# An antibody Fv against the GINS protein PSF1

The starting antibody covered a surface of helices and loops on the probable DNA replication complex GINS protein PSF1 of *Dictyostelium discoideum*. The patch mixed acidic and basic side chains with glutamines, leucines, a proline and a tyrosine. No binding measurements entered this account; every structure and outcome was predicted.

Target: MFTKTAIELIKELRGTDSIPHYNDTSIKATIDEMIALYEDLIKTITEHKEQKKEPFYLQHAITFHNSINRDKRCILAYLNERLNRIKEYRWSSGQSLLPDQLKERLSQNEIQFFSEYDKILTEYNSKVGLDLTIDPQPPKELYIEVRVIKELGEVVLNSGCTVNLNLNTTHFLKRSDITNLVKNGSLEHII

Starting Fv: VH: QVQLVQSGAEVKKPGASVKVSCKAFGYTFTGYYMHWVRQAPGQGLEWVGWIYPKSGGTKYAQKFQGRVTMTRDTSISTAYMELSRLRSDDTAVYYCARLGDSYRSSGFYFDYWGQGTMVTVSS VL: DIQMTQSPSSVSASVGDRVTIACRASQDISNYLNWYQQRPGKAPQLLIYAASSLQSGVPSRFSGSGSGTDFTLTINSLQPEDFATYYCQQYYSTPYTFGGGTKLEIK

Predicted structure:
């Protein structure tokens, strides 16, 4: 069964509130599977070049293609979620230094990422005269409470939901749907 | 209902070895680092090292390097600490402790401890 | 190795008092400091992590502060169950090290 190792990478992250040890072995195994699937896909297409009516060759090719794409998405999701947790750690700790226990868990590229992310935050904090990580963490909540500052009426959100945003009313809305409206001053985030 | 249950007290002579066990209940044993900490009578706490049960990887305080061996049996969710060439100053209560952490809280701390195992080294 | 120095080594106080315990690291450890409470004959229990964050289930009369090298644990309105020994512990670098402890005696 294809993509089993890649799915187990995702399950590893979902099963914990920590940053688990970088799973280099499973990543390599998933990449090896992708390479093998690609070779099988090319072989399938090449062998059927002269036998255009062989049954099931298209079904096999689609299966290989979809399996390659799933493996790719799983690896990217795994790596991206780990990077998001590393960023979140920098915010929650407020510290430029990684403790030894966390360093043991990160890849060399992830340690470098933390260093570059820290440089960006430190430079920004220096320019604004504040350490943004001393106080509450950056907003991680999917939903926030907002007050309508400008009459917007009926609005279709990015998610496809329709809401009435009447002046001075308050709503509990998904942050990703209303980011632009908060930025332009139409909605005010209620803390 | 996380619980760590350690083996019973041991009395040993100098030069002998001791192996303390720590059986884990109520959580996924392979998902957490297990640390060992000791406390001599009337004294403070001293870190010995850790094992990561999934990989079997270990790290020991330099003071114990070459004398301590940490192992585990994942089929029975049990960690072990073996200390060799015992001296009288190895007399202590030995604790296993699970390392808890979350990237949201930035903490790394011993959230659950075993009851302790008294190891007495006397001639 | 990072040495952790605690003071005082013991303190005697009455119920309702405010008690402050100090901990100093031999080098900058950022906020990577825990506070544990150990009752006689028992294993230590976590009170505070990351210098100031209160563990779930710990009474709000406990608080921690500090960063870098100087840290404090404060107990407001001391209760009879707070009779114990308190340890700070750094987790920045291995070997992890503990302070010498502060024994709190309730008068």

Numbering is sequential along each chain and follows no antibody scheme. Residues not labelled heavy-chain or light-chain belong to the target.

## Step 1

The changes were K to N at heavy-chain position 54, G to D at heavy-chain 57 and D to S at light-chain 28. Only the lysine had touched the target, in a salt bridge with E12. Together they made for a slightly worse predicted binder. No replacement found a steady partner, and the bridge was lost, as was a hydrogen bond from light-chain Y32 to Y89. No single cause could be isolated.

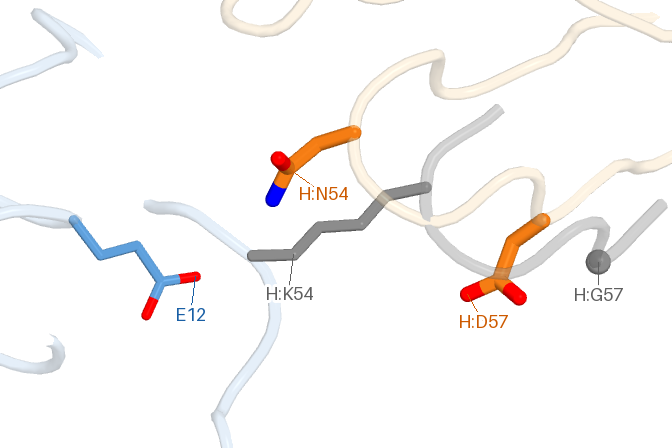
Heavy-chain K to N at 54 and G to D at 57 with target E12, showing old side chains in gray, new in orange and target residues in blue. These views use one predicted model apiece and draw its polar contacts as dashes; the text counts only contacts that most of the models share.

## Step 2

Here the same changes at heavy-chain 54 and light-chain 28 were examined with G to A at heavy-chain position 107, which had no steady contact. Predicted binding was essentially unaffected. The alanine found no partner either. A new hydrogen bond from heavy-chain D101 to S18 may have offset lost salt bridges to E12 and E88.

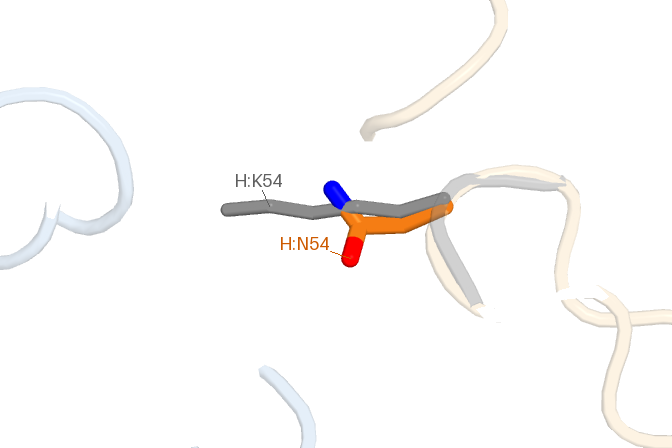
Heavy-chain K to N at 54, with the old binder overlaid on the new pose and no target residue near enough to draw.

## Step 3

The same pair was applied with T to S at heavy-chain position 28, another site without steady contact. Binding was expected to persist about unchanged. None of the new residues engaged the target, which suggested that the E12 bridge was dispensable.

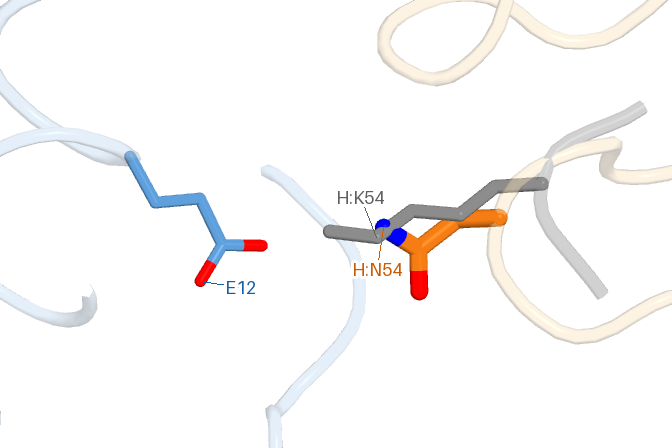
Heavy-chain K to N at 54 with target E12.

## Step 4

The pair next accompanied S to D at light-chain position 30, where serine had rested against Q95 and hydrogen-bonded to it. By the model's account, the combination likely diminished binding slightly. Aspartate kept the packing but lost the bond, perhaps because it lacks serine's hydrogen-donating hydroxyl.

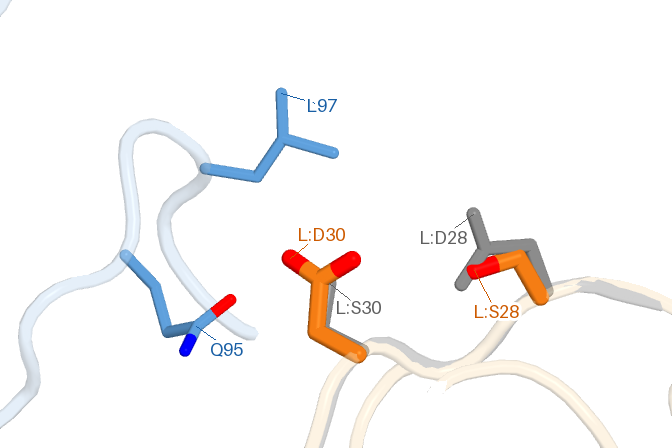
Light-chain S to D at 30 and D to S at 28, overlaid on the new pose with target Q95 and L97.

## Step 5

The pair was combined with S to N at heavy-chain position 102, whose serine had hydrogen-bonded to the D17 backbone. This made for a slightly better predicted binder, and all three changes were carried forward. The new residues made no steady contacts, but heavy-chain Y33 gained hydrogen bonds to H21 and the E104 backbone, and heavy-chain W50 bonded to E104. Heavy-chain Y103 meanwhile lost contacts, so any benefit probably came from indirect rearrangement.

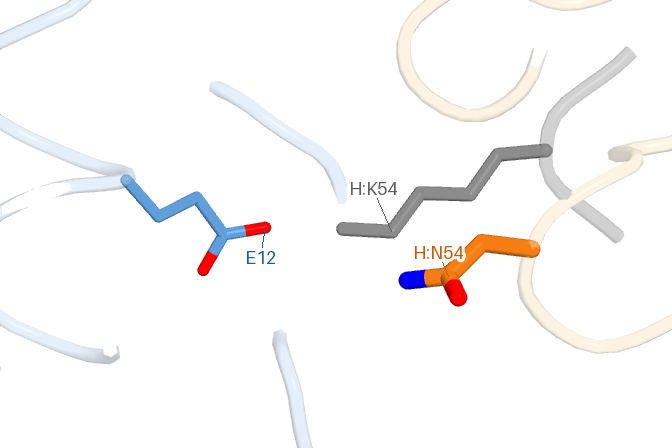
Heavy-chain K to N at 54 with target E12.

## Step 6

Here three light-chain changes were examined: S to G at position 30, T to Y at 94 and Y to W at 96. The serine had hydrogen-bonded to Q95 and the threonine to D100, while the tyrosine had contacted D100, Q101 and E104. Predicted binding roughly matched the best design so far. The new tyrosine lay against all three of those residues, but tryptophan met only Q101, and glycine merely grazed Q95 and L97. Gains and losses may have cancelled.

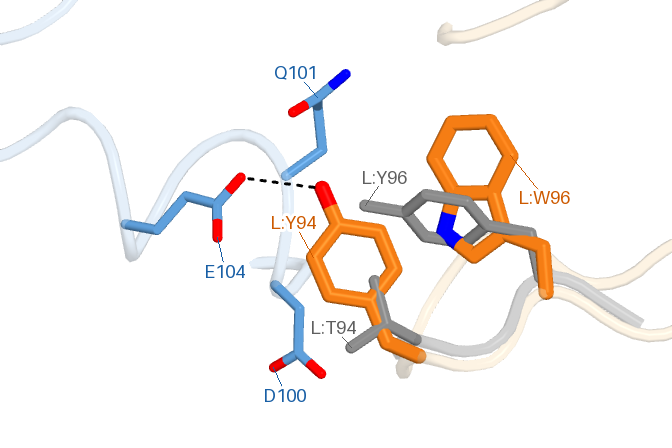
Light-chain T to Y at 94 and Y to W at 96, overlaid on the new pose with target D100, Q101 and E104.

## Step 7

This step paired N to S at heavy-chain position 102, which had no steady partner, with Y to H at light-chain 91, which had leaned on Q101. With both applied, binding was expected to weaken. The pose shifted, serine bonded to D17, and histidine only brushed P99. Losing the larger ring against Q101 was a plausible cause.

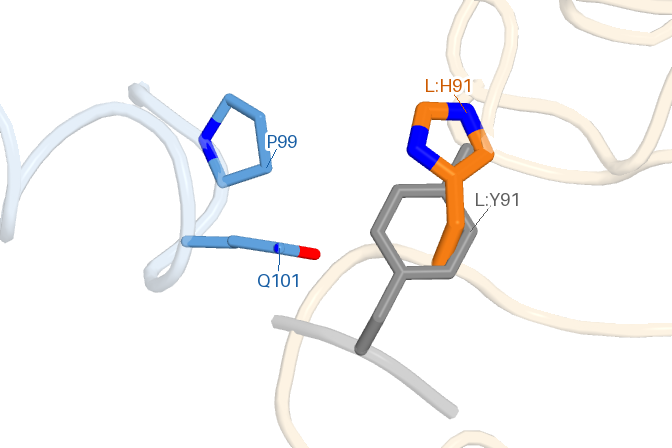
Light-chain Y to H at 91 with target P99 and Q101.

## Step 8

The heavy-chain changes were G to Y at position 57 and N to S at 102; neither old residue had steadily touched the target. According to the model, they likely diminished binding slightly. Tyrosine settled against H21 and serine bonded to D17, but heavy-chain Y33 and W50 lost hydrogen bonds to E104. Both replacements tried at heavy-chain 57 accompanied slight declines, hinting that glycine suited this loop.

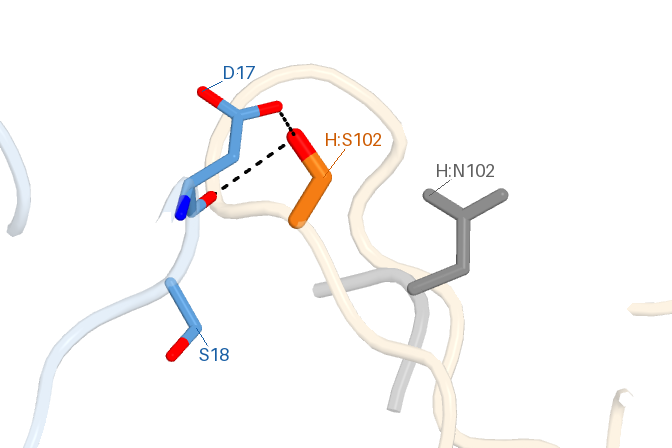
Heavy-chain N to S at 102 with target D17 and S18.

## Step 9

S to N at heavy-chain position 105, previously without steady contact, joined S to G at light-chain 30 and T to Y at light-chain 94, previously bonded to Q95 and D100 respectively. The trio made for a better predicted binder and was carried forward.

The tyrosine kept the backbone bond to D100, spread across D100, Q101 and E104, and hydrogen-bonded to Q101. Asparagine skimmed S92, and glycine skimmed Q95 and L97. A broad ring with a polar tip plausibly suited this polar patch, although step 6 had included it without gain, so the credit remained with the combination.

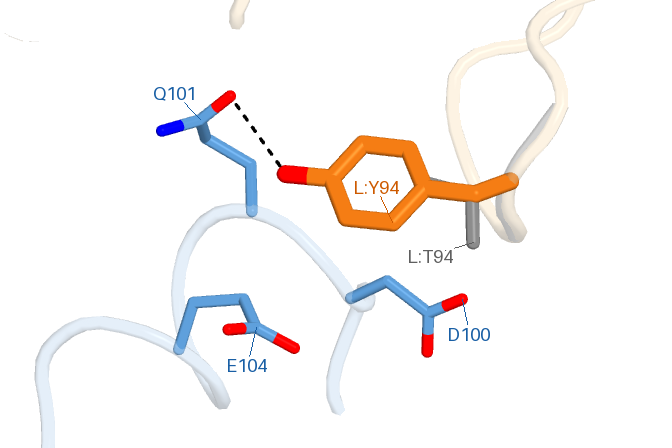
Light-chain T to Y at 94, overlaid on the new pose with target D100, Q101 and E104.

## Step 10

Here Y to W at light-chain position 96 was examined alone; the tyrosine by then scarcely reached Q101. Computed binding was little affected. Tryptophan packed against Q101 while heavy-chain Y33 ceased to, apparently an even exchange.

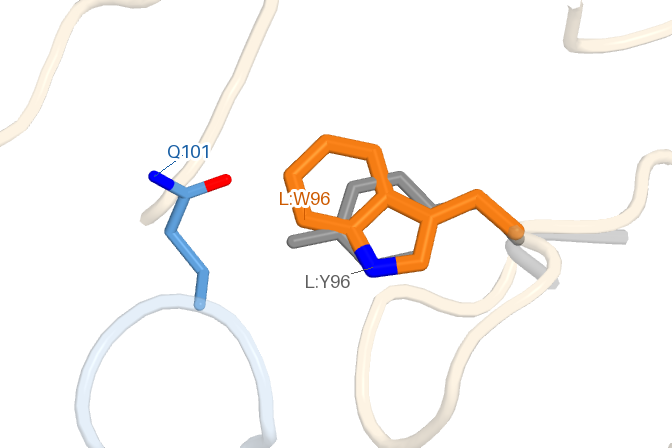
Light-chain Y to W at 96 with target Q101.

## Step 11

L to Q at heavy-chain position 99 replaced a leucine resting on Q101. With this applied, binding was expected to stay about level. Glutamine hydrogen-bonded to Q101, which evidently could accept either a nonpolar or a polar neighbour.

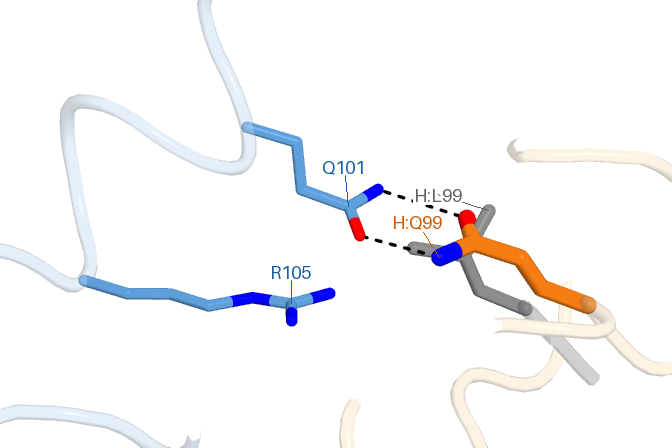
Heavy-chain L to Q at 99 with target Q101 and R105.

## Step 12

W to H at heavy-chain position 50 replaced a tryptophan lying against E104. The model indicated that this likely enhanced binding slightly, giving a new best design so far. Histidine hardly met E104, but heavy-chain Y33 gained a hydrogen bond to that glutamate while losing its packing against R105. The smaller ring may have left room for this adjustment.

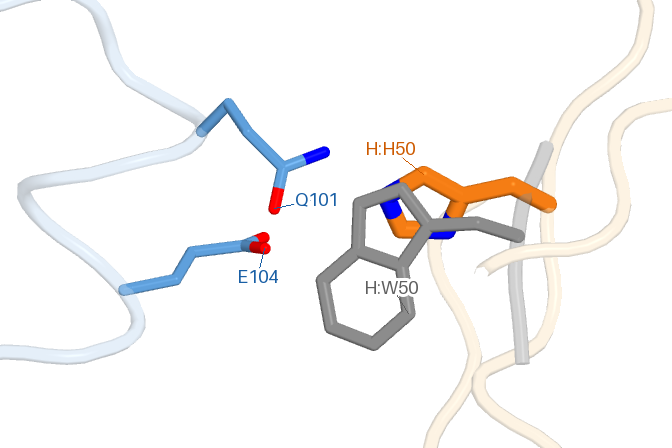
Heavy-chain W to H at 50 with target Q101 and E104.

## Step 13

K to N at heavy-chain position 59 removed a lysine that by then only grazed E104. It made for an essentially unchanged predicted binder. Asparagine had no steady contact, suggesting that the lysine had been contributing little.

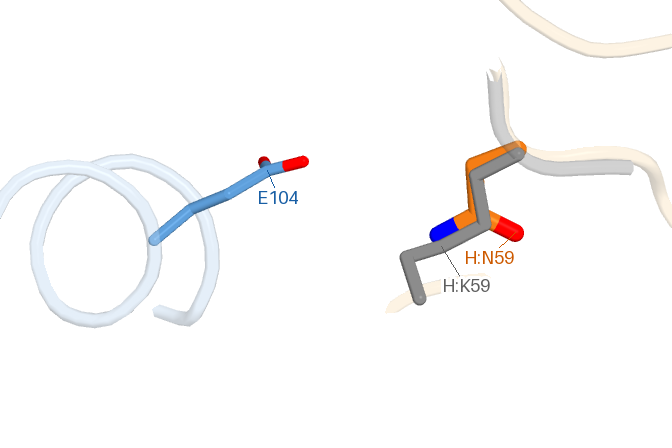
Heavy-chain K to N at 59 with target E104.

## Step 14

Here N to S at heavy-chain position 102, still without a steady partner, was examined alone. Predicted binding was about the same. Serine again bonded to D17, but hydrogen bonds from heavy-chain R104 to S92 and light-chain Y94 to E104 disappeared, possibly cancelling the gain.

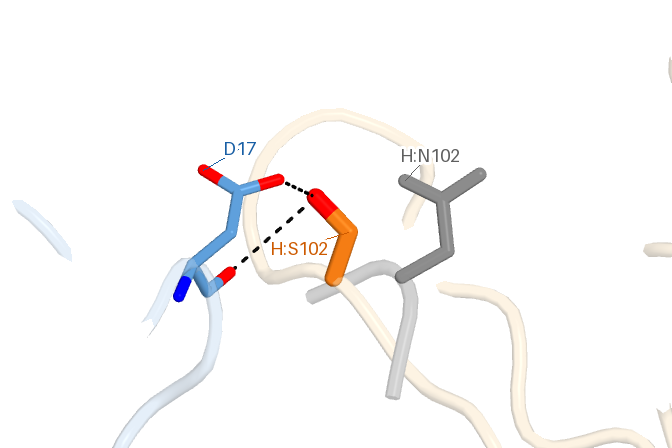
Heavy-chain N to S at 102, overlaid on the new pose with target D17.

## The resulting design and its interface

The overall best design came from step 12 and was predicted to bind far better than the start. It carried heavy-chain H50, N54, N102 and N105, and light-chain S28, G30 and Y94.

Final Fv: VH: QVQLVQSGAEVKKPGASVKVSCKAFGYTFTGYYMHWVRQAPGQGLEWVGHIYPNSGGTKYAQKFQGRVTMTRDTSISTAYMELSRLRSDDTAVYYCARLGDNYRNSGFYFDYWGQGTMVTVSS VL: DIQMTQSPSSVSASVGDRVTIACRASQSIGNYLNWYQQRPGKAPQLLIYAASSLQSGVPSRFSGSGSGTDFTLTINSLQPEDFATYYCQQYYSYPYTFGGGTKLEIK

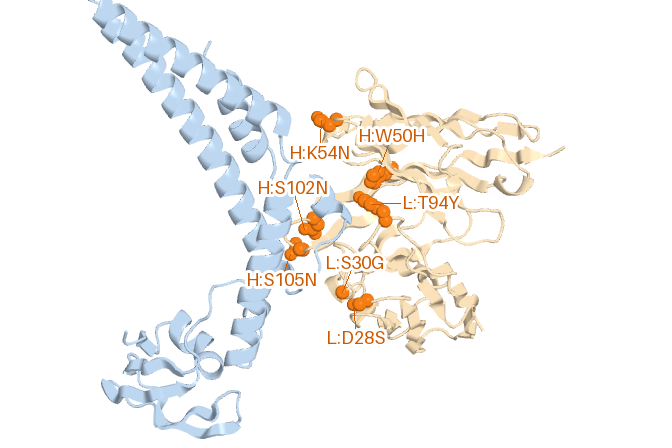
The final complex, with the target pale blue, the binder pale orange and side chains differing from the start as orange spheres.

The predictions favored aromatic side chains that combined packing with hydrogen bonding. In the confidently modelled final interface, heavy-chain Y33 engaged H21, Q101 and E104, heavy-chain Y103 spanned S18, I19, R85, Y89 and L102, and heavy-chain F108 covered Q101 and L102. Light-chain Y32 and Y92 lay against L97 and P99, while heavy-chain D101 formed a salt bridge with R105. These positions were never varied, so their importance was inferred from contacts.

Among the varied positions, the predictions favored histidine slightly over tryptophan at heavy-chain 50, and tyrosine at light-chain 94 together with light-chain G30 and heavy-chain N105. They tolerated the alternatives tried at heavy-chain 59, 99 and 102 and light-chain 96, and did not require the E12 salt bridge. They disfavored combinations containing histidine at light-chain 91 and, more mildly, those with aspartate at light-chain 30 or with aspartate or tyrosine in place of heavy-chain G57.